# A minibinder against an HTH gntR-type domain-containing protein

A tryptophan on a surface loop is the most distinctive residue of the binding site on this target, an HTH gntR-type domain-containing protein from Bacteroidota. Neighbouring helices supply a mixture of aliphatic, polar and charged side chains. All structures and binding effects described here come from computation, not experiment.

Target sequence: MESKISYKVIYNTLKDQILKEAFPPGSMLPTEQTLAQKYSVSRPTIAKVYNQLQEEGFIKKTKGLGTVVIYQCKNTTYTFGLLLPGAGESEIFSIINDQLLKQSEIGRFNCLWEGATASSAEIRKTLIETCCESYINKKVDGIFFSPLERVPDAYNLNLKICAAIREANIPLILIDRDILTFPERSEFDVVCLDNFSAGCIMAKHLIDQGCNKLHFFYRPDSASSVDLRLSGVRETVLKHQYSFTENNIFCGNPEDLDFVRQMEIVPGKTGIVCANDSTAAVLMSSLDALGIKISSDILMCAYDDMKYSKHLKHSLTSYRQPCVEIANISIELLMRRLKDNNHIPITANLTGEIVIRESSQFL

Starting binder, 75 residues: MIFRKTKEEKRKFWAEHKEEIFEAIFFLSDQQEEFLGKGDYDENAERFLHNFFGDDAEEEEDEFWETYEKMKKKR

Folding the sequences together gives this model.
């Protein structure tokens, strides 16, 4: 029943073996006939794989002699600095961090993970400054930086950090957000969630579930990614011919019951899009204290898909960020900068996935 | 020094915050244990000592490690 191995699988397997020196430089690959037999595929399929590997500079076919590995890993091991302050409210950076470290174990680079997080904003600021200075003094080959939020004067600090790294001629990839507010763009590459699309998707989901009045709830001093999510929600609500005004935007403390009471609820028609799961979790408790029932009076959804979200009183519908792919694309862009640093800034907007739970379904 | 702290400023900051700084270092090490299957508490502390104090690290070392060991035992 199970068929032959695909062209891509064979190609990736051989490429990986060459990169890991299971076939070292100067050694011979098996004949095309031998490998075709091993994988139970046609010889032309193997020939196509070998031709692609030769075109990419990994091997050379020599008539009468065979196929020789010519690839040599020239510039050995790069060292990259991780400047990803751990946010206590989001596990997103822990997952990105883990993936970067995992890739360093099997790739041609090392990661320095010297940044620590702290509950105090002043200590967090000092630890990040110290870490940044350490990476510059060690002359790391590149830096991954998640711009700071929720510290005093974060905007100017982020500018200063990025300027220092640029002055040191170290390639820098921004993760999760830019240092400037949309529509402005910094000179740096950014790898992030497609936040505008994520806003559209979650608003559409709530509308499809029967809501015609949507509110957006977020905390003060939120990152620019939240602004893009709000923009996506507004666009989608307006495209469905429903009203969306400043009266639908709530920026405040989700624990403040007097503030939360200001949201106008039309039972069975109101939906709330929260900027992230941590805000939604707190808001859920406040709505309960006010006697407002999720899945009866309102629907709710958010972003991140935290581990705790399925365990809330109402399991939370959330938009899962593509953290593994964010890490992988960040590495690719940094490697590109190491080869050629004279191209325009790139923003990579990555697709996530809605995870539908109880909080966005009427009973 | 890009972010420019004098020796006196470093010592003042350290004296005011040393326990919370070690809590942050332990938190980092706990995260490494959870996600990588190993946390290196001693290495993380040593790295902070040298990164924060720089050339002054040898002068601060004895008190730093004494405080570290005291707080490590409290956990």
């Amino acid at each position: 029943m199970e068929s032959k191995i695909s062209y891509k699988v064979i190609y990736n397997t051989l490429k990986d073996q060459i990169l890991k020196e299971a076939f070292p430089p100067g050694s011979m690959l098996p004949t095309e006939q031998t490998l075709a037999q091993k994988y139970s595929v046609s010889r032309p399929t193997i020939a196509k794989v070998y031709n692609q590997l030769q075109e990419e500079g990994f091997i050379k076919k020599t008539k009468g002699l065979g196929t020789v590995v010519i690839y040599q890993c020239k510039n050995t091991t790069y060292t990259f600095g991780l400047l990803l302050p751990g946010a206590g409210e989001s596990e997103i950076f822990s997952i990105i961090n883990d993936q970067l470290l995992k890739q360093s174990e099997i790739g041609r680079f090392n990661c320095l993970w010297e940044g620590a997080t702290a509950s105090s904003a002043e200590i967090r600021k000092t630890l990040i400054e110290t870490c940044c200075e350490s990476y510059i003094n060690k002359k790391v080959d590149g830096i991954f930086f998640s711009p700071l939020e929720r510290v005093p004067d974060a905007y100017n600090l982020n500018l200063k950090i990025c300027a220092a790294i640029r002055e040191a001629n170290i390639p820098l990839i921004l993760i999760d957000r830019d240092i400037l507010t949309f529509p402005e763009r910094s000179e740096f590459d950014v790898v992030c969630l497609d936040n505008f699309s994520a806003g559209c998707i979650m608003a559409k989901h709530l509308i499809d579930q029967g809501c015609n009045k949507l509110h957006f709830f977020y905390r003060p001093d939120s990152a620019s990614s939240v602004d893009l999510r709000l923009s996506g929600v507004r666009e989608t609500v307006l495209k469905h011919q429903y009203s969306f005004t400043e009266n639908n935007i709530f920026c405040g403390n989700p624990e403040d019951l007097d503030f939360v009471r200001q949201m106008e609820i039309v039972p069975g028609k109101t939906g709330i899009v929260c900027a992230n799961d941590s805000t939604a979790a707190v808001l859920m408790s406040s709505l309960d204290a006010l006697g407002i029932k999720i899945s009866s009076d309102i629907l709710m959804c958010a972003y991140d898909d935290m581990k705790y979200s399925k365990h809330l009183k109402h399991s939370l519908t959330s938009y899962r960020q593509p953290c593994v792919e964010i890490a992988n694309i960040s590495i690719e862009l940094l490697m590109r900068r190491l080869k050629d640093n004279n191209h325009i800034p790139i923003t990579a907007n990555l697709t996530g996935e809605i995870v539908i739970r109880e909080s966005s379904q009427f009973l | 020094m890009i972010f420019r702290k004098t020796k006196e400023e470093k010592r003042k900051f350290w004296a005011e915050h040393k326990e919370e700084i070690f809590e942050a270092i332990f938190f980092l090490s706990d995260q490494q244990e959870e996600f990588l299957g190993k946390g290196d508490y001693d290495e993380n502390a040593e790295r902070f000592l040298h990164n924060f104090f720089g050339d002054d690290a040898e002068e601060e070392e004895d008190e730093f490690w004494e405080t570290y060991e005291k707080m490590k035992k409290k956990r």

The binder meets the target through an N-terminal loop and two helices. Each mutant is compared with the parent sequence, meaning the best design up to that point.

## The two binder helices

The first mutant is F52Q, in helix 2, where the phenylalanine rests against target T126. As a result of F52Q, predicted affinity decreases, and the parent sequence stays. The complex can no longer be modelled with confidence, so the new contacts are unknown. A flexible amide may be a poor substitute for a broad aromatic face here.

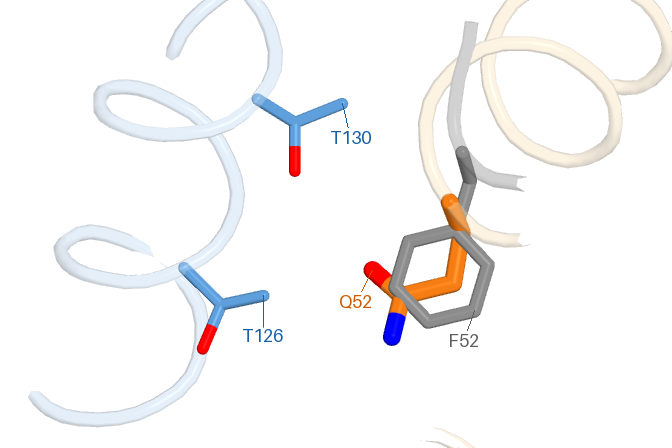
F52Q near target T126 and T130, with the old side chain gray, the new one orange and target residues blue. Only one of the repeated predictions is pictured each time, with dashes for its possible hydrogen bonds; the text follows the consensus of the predictions, so the two can differ.

F35I changes a helix 1 residue that lies against target S94 and D98. Once this variant is adopted, the binder is predicted to bind more tightly, and F35I enters the parent sequence. Isoleucine keeps D98 and trades S94 for W113, the loop tryptophan, while binder A24 loses target A118. The compact aliphatic group probably fits better beside the indole ring.

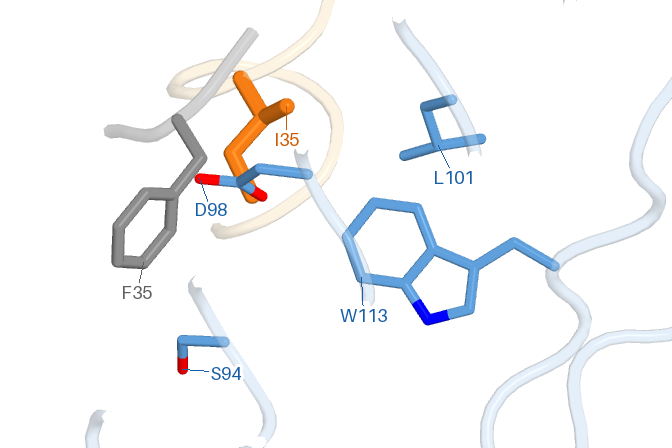
F35I with target S94, D98, L101 and W113.

E20L and L28I come together in helix 1, where E20 touches target I123 and L28 covers target W113, E114 and G115. Calculations indicate that the pair strongly disfavors complex formation, and neither change is kept. L20 still meets I123, but I28 misses E114, and binder I35 comes away from W113. Branching close to the backbone at position 28 may disturb the fit against the loop, though the two effects cannot be separated.

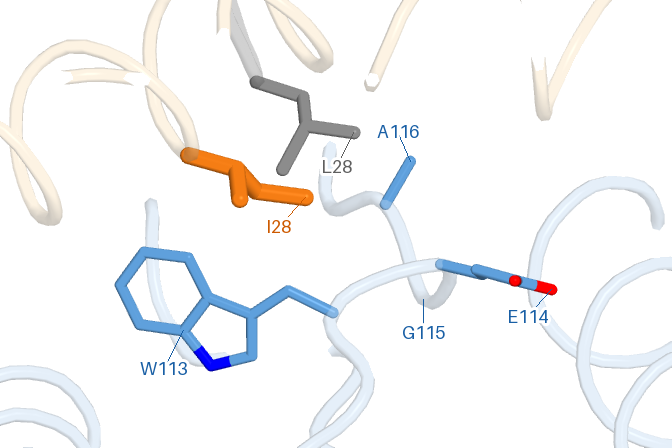
L28I with target W113, E114, G115 and A116.

I21G removes a helix 1 side chain that only grazes target I123. One would expect this mutant to bind far more weakly than the parent sequence, which is retained. Glycine makes the same marginal contact, so the interface offers no explanation. Its flexibility and lack of bulk may instead destabilize the binder's helix.

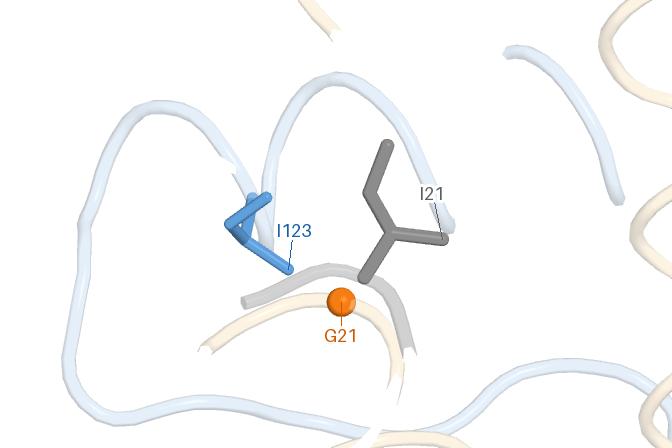
I21G beside target I123.

## Around target W113

Q31F replaces a helix 1 glutamine that leans on target W113. Binding drops in the model, and the change is discarded. The phenyl ring reaches target S94, N97 and D98 as well as W113, but binder Q32 and I35 both lose the tryptophan. The larger residue seems to gain a mostly polar surface at its neighbours' expense.

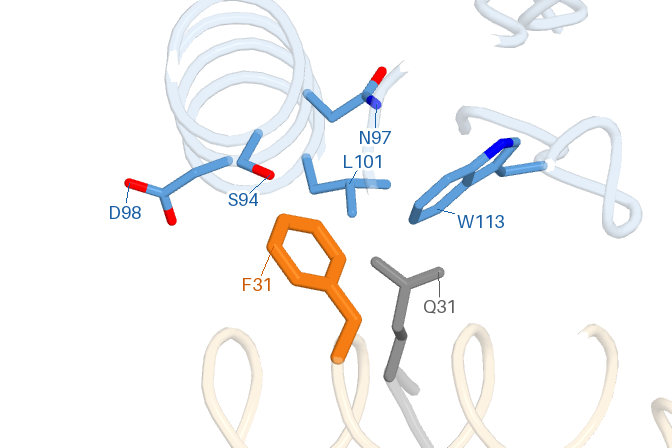
Q31F with target S94, N97, D98, L101 and W113.

The next mutant combines Q31L, at the same W113 contact, with L36E, at a helix 1 leucine that skims target L101, E105 and W113. Predicted affinity roughly holds, and the parent sequence is unchanged. L31 touches target G88 and W113, E36 lies against L101, and binder E20 gains a hydrogen bond to target S120. Both changes may be mild, or they may offset each other.

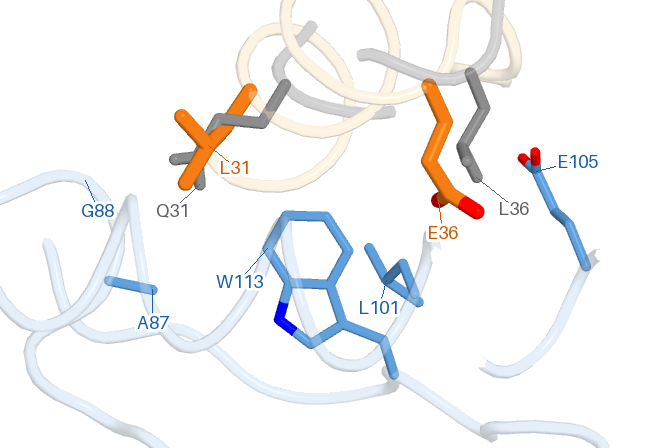
Q31L and L36E with target A87, G88, L101, E105 and W113.

Q31E puts a charge on the glutamine position facing W113. With this variant, the binder is expected to hold the target more tightly, so Q31E joins F35I in the parent sequence. Glutamate keeps the W113 contact, and binder E20 gains a hydrogen bond to target S119. E31 forms no salt bridge, and its contacts do not account for the gain; the benefit may be electrostatic or indirect.

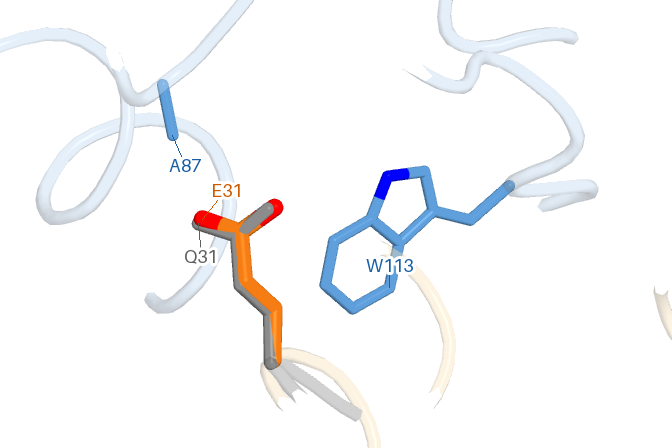
Q31E with target A87 and W113, the old binder laid onto the new pose.

L28H changes the leucine that now sits on target W113, G115 and A116. The calculations show it strongly disfavoring the complex, and it is dropped. The binder shifts, H28 meets G115 and T117 but not W113, and the bond from binder E20 to target S119 disappears. A flat, polar imidazole apparently cannot reproduce the leucine's nonpolar fit against this loop.

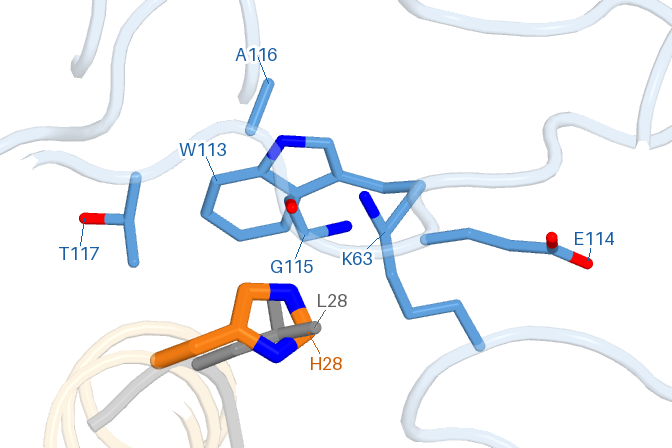
L28H with target K63 and the loop from W113 to T117.

## The I123 patch and the binder's N-terminal loop

E20K reverses the charge of a residue that touches target I123 and hydrogen-bonds to S119 and the backbone of S120. This mutant is expected to bind about as tightly as the parent sequence and does not replace it. Lysine keeps only the I123 contact. The hydrogen bonds probably bring little net benefit, as is common where water competes for the same groups.

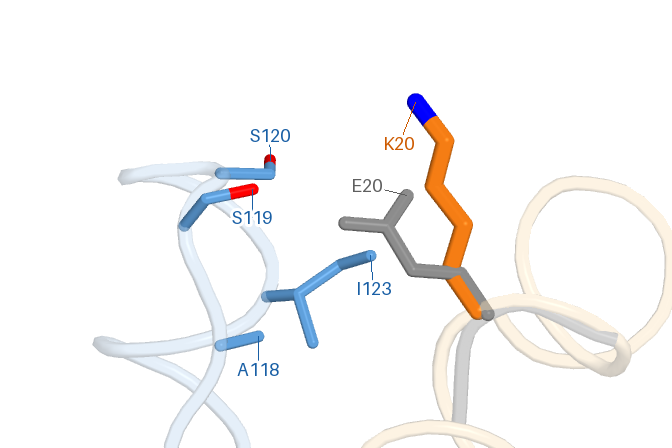
E20K with target A118, S119, S120 and I123.

I2K lies in the N-terminal loop, where isoleucine touches target I136 and A164 and makes a backbone hydrogen bond to E133. Modelled binding holds about steady, and the parent sequence stays. K2 has no persistent target contact, which suggests that the isoleucine contributes little.

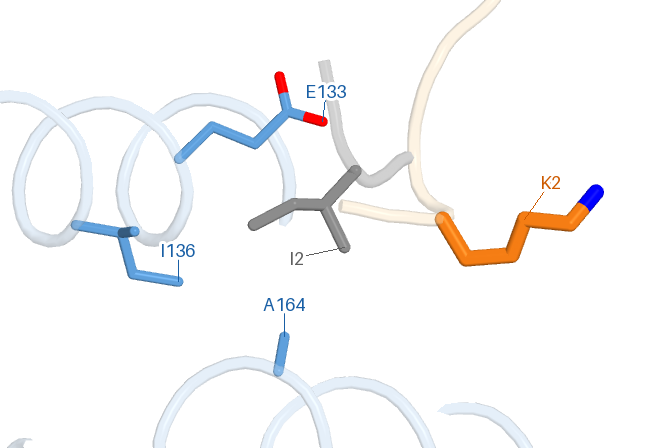
I2K with target E133, I136 and A164.

E20Q is paired with F52Y, altering the glutamate at target S119, S120 and I123 and the ring on target T126. As a result of the pair, predicted affinity increases, and both changes are carried forward. Q20 keeps I123 without the hydrogen bonds, Y52 stays on T126, and binder K5 gains a hydrogen bond to T126. Contacts from binder I2 to target A164 and binder L28 to target A116 are lost. Tyrosine preserves the ring that F52Q removed, but neither change can be credited alone.

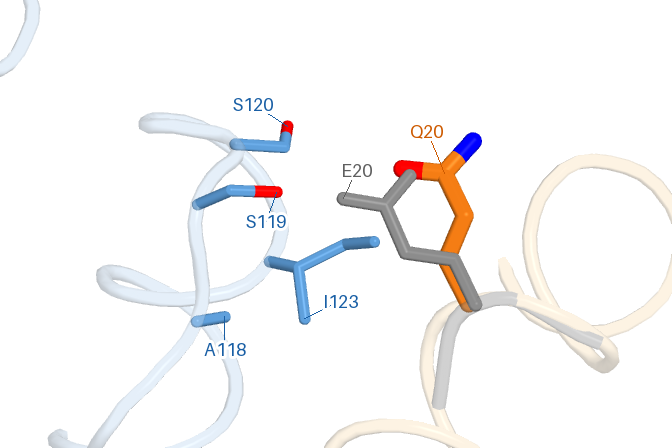
E20Q with target A118, S119, S120 and I123.

I21L reshapes the side chain at the fringe of target I123. With leucine in place, the binder is predicted to bind more loosely, so isoleucine remains. L21 makes fuller contact with I123, but binder F27 loses target T117. Together with I21G, this suggests that the shape of isoleucine helps to position helix 1.

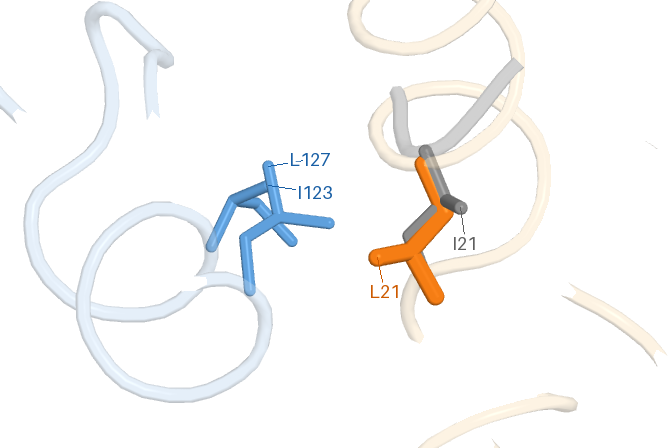
I21L with target I123 and L127.

I2D and F3Q change adjacent loop residues. I2 touches target E133 and I136, F3 nestles among target E129, C132, E133, K160 and I161, and both make backbone hydrogen bonds to E133. Calculations indicate that the pair strongly disfavors binding, and it is rejected. D2 only brushes E133, Q3 has no lasting contact, and binder K5 loses its bond to T126. Since I2K is tolerated, loss of the F3 ring is the likelier cause, although D2 could also be repelled by E133.

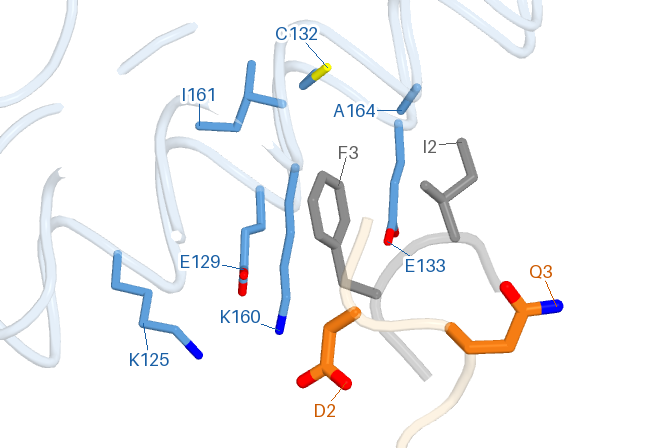
I2D and F3Q with target residues including E129, C132, E133, K160 and I161.

## Helix contacts with target W113 and L127

E31I replaces the glutamate lying against target W113. One would expect much weaker binding than with the parent sequence, which keeps E31. Isoleucine still touches W113, while binder L28 trades target E114 for A116 and helix 2 adds contacts with target T130 and S134. These rearrangements do not readily explain the loss. Removing the charge and adding a branch near the backbone may both be costly.

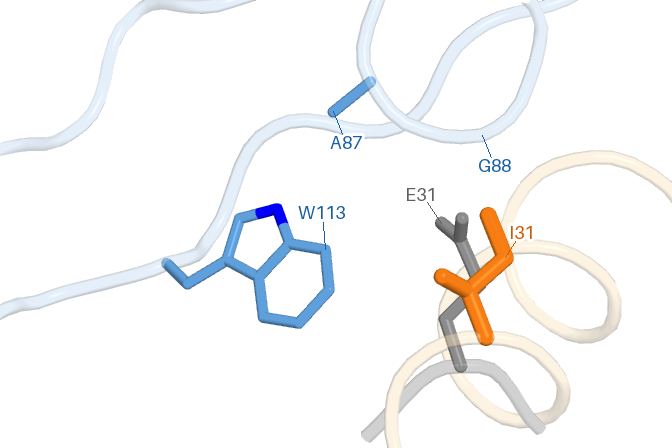
E31I with target A87, G88 and W113.

F48A truncates the helix 2 phenylalanine that rests on target L127. Binding drops sharply in the model, and F48 is retained. Alanine makes no stable target contact, probably leaving a gap where the ring shielded a hydrophobic side chain.

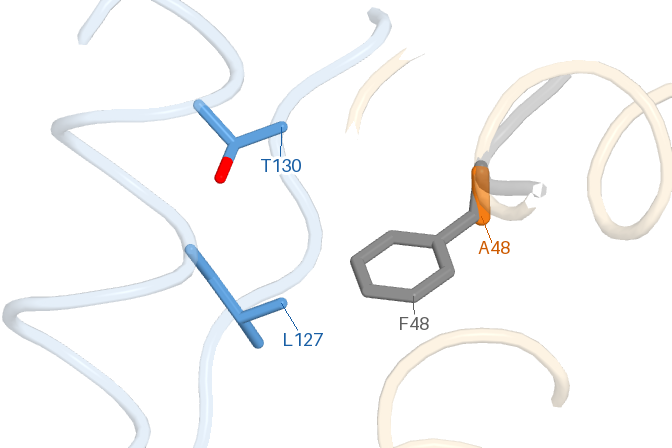
F48A with target L127 and T130.

## The complete interface

The best design carries E20Q, Q31E, F35I and F52Y. It is predicted to bind far better than the starting binder, and its interface is modelled with confidence.

Final sequence: MIFRKTKEEKRKFWAEHKEQIFEAIFFLSDEQEEILGKGDYDENAERFLHNYFGDDAEEEEDEFWETYEKMKKKR

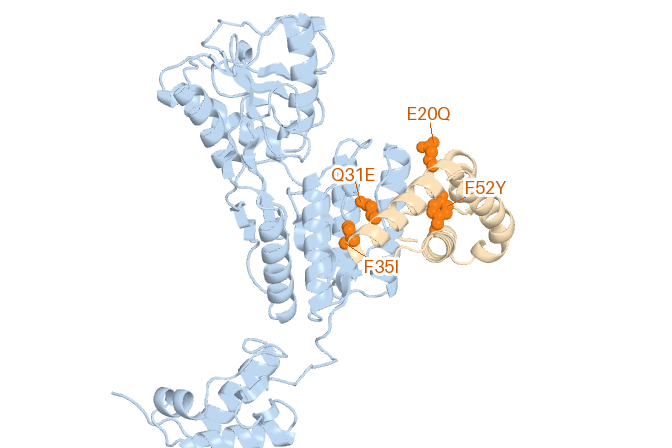
The final complex, with the target pale blue, the binder pale orange and side chains that differ from the start as orange spheres.

At the target's W113 loop, the predictions favor leucine at binder position 28, glutamate at 31 and isoleucine at 35. Along the target helix running from I123 to E133, they favor aromatic rings: binder F48 on L127, Y52 on T126 and probably F3 beside C132 and E133. Binder I21 is preferred despite its scant contact. Binder K5 and R47 form modelled salt bridges with target E129 and E114, although neither is tested by substitution.

Binder positions 2 and 20 are more permissive, each accepting lysine, and the best design has glutamine at 20. The predictions argue against small or polar non-aromatic replacements for the rings, histidine at 28, phenylalanine or isoleucine at 31, and glycine or leucine at 21. They favor side chains that preserve the fit of their neighbours over those that merely touch more of the target.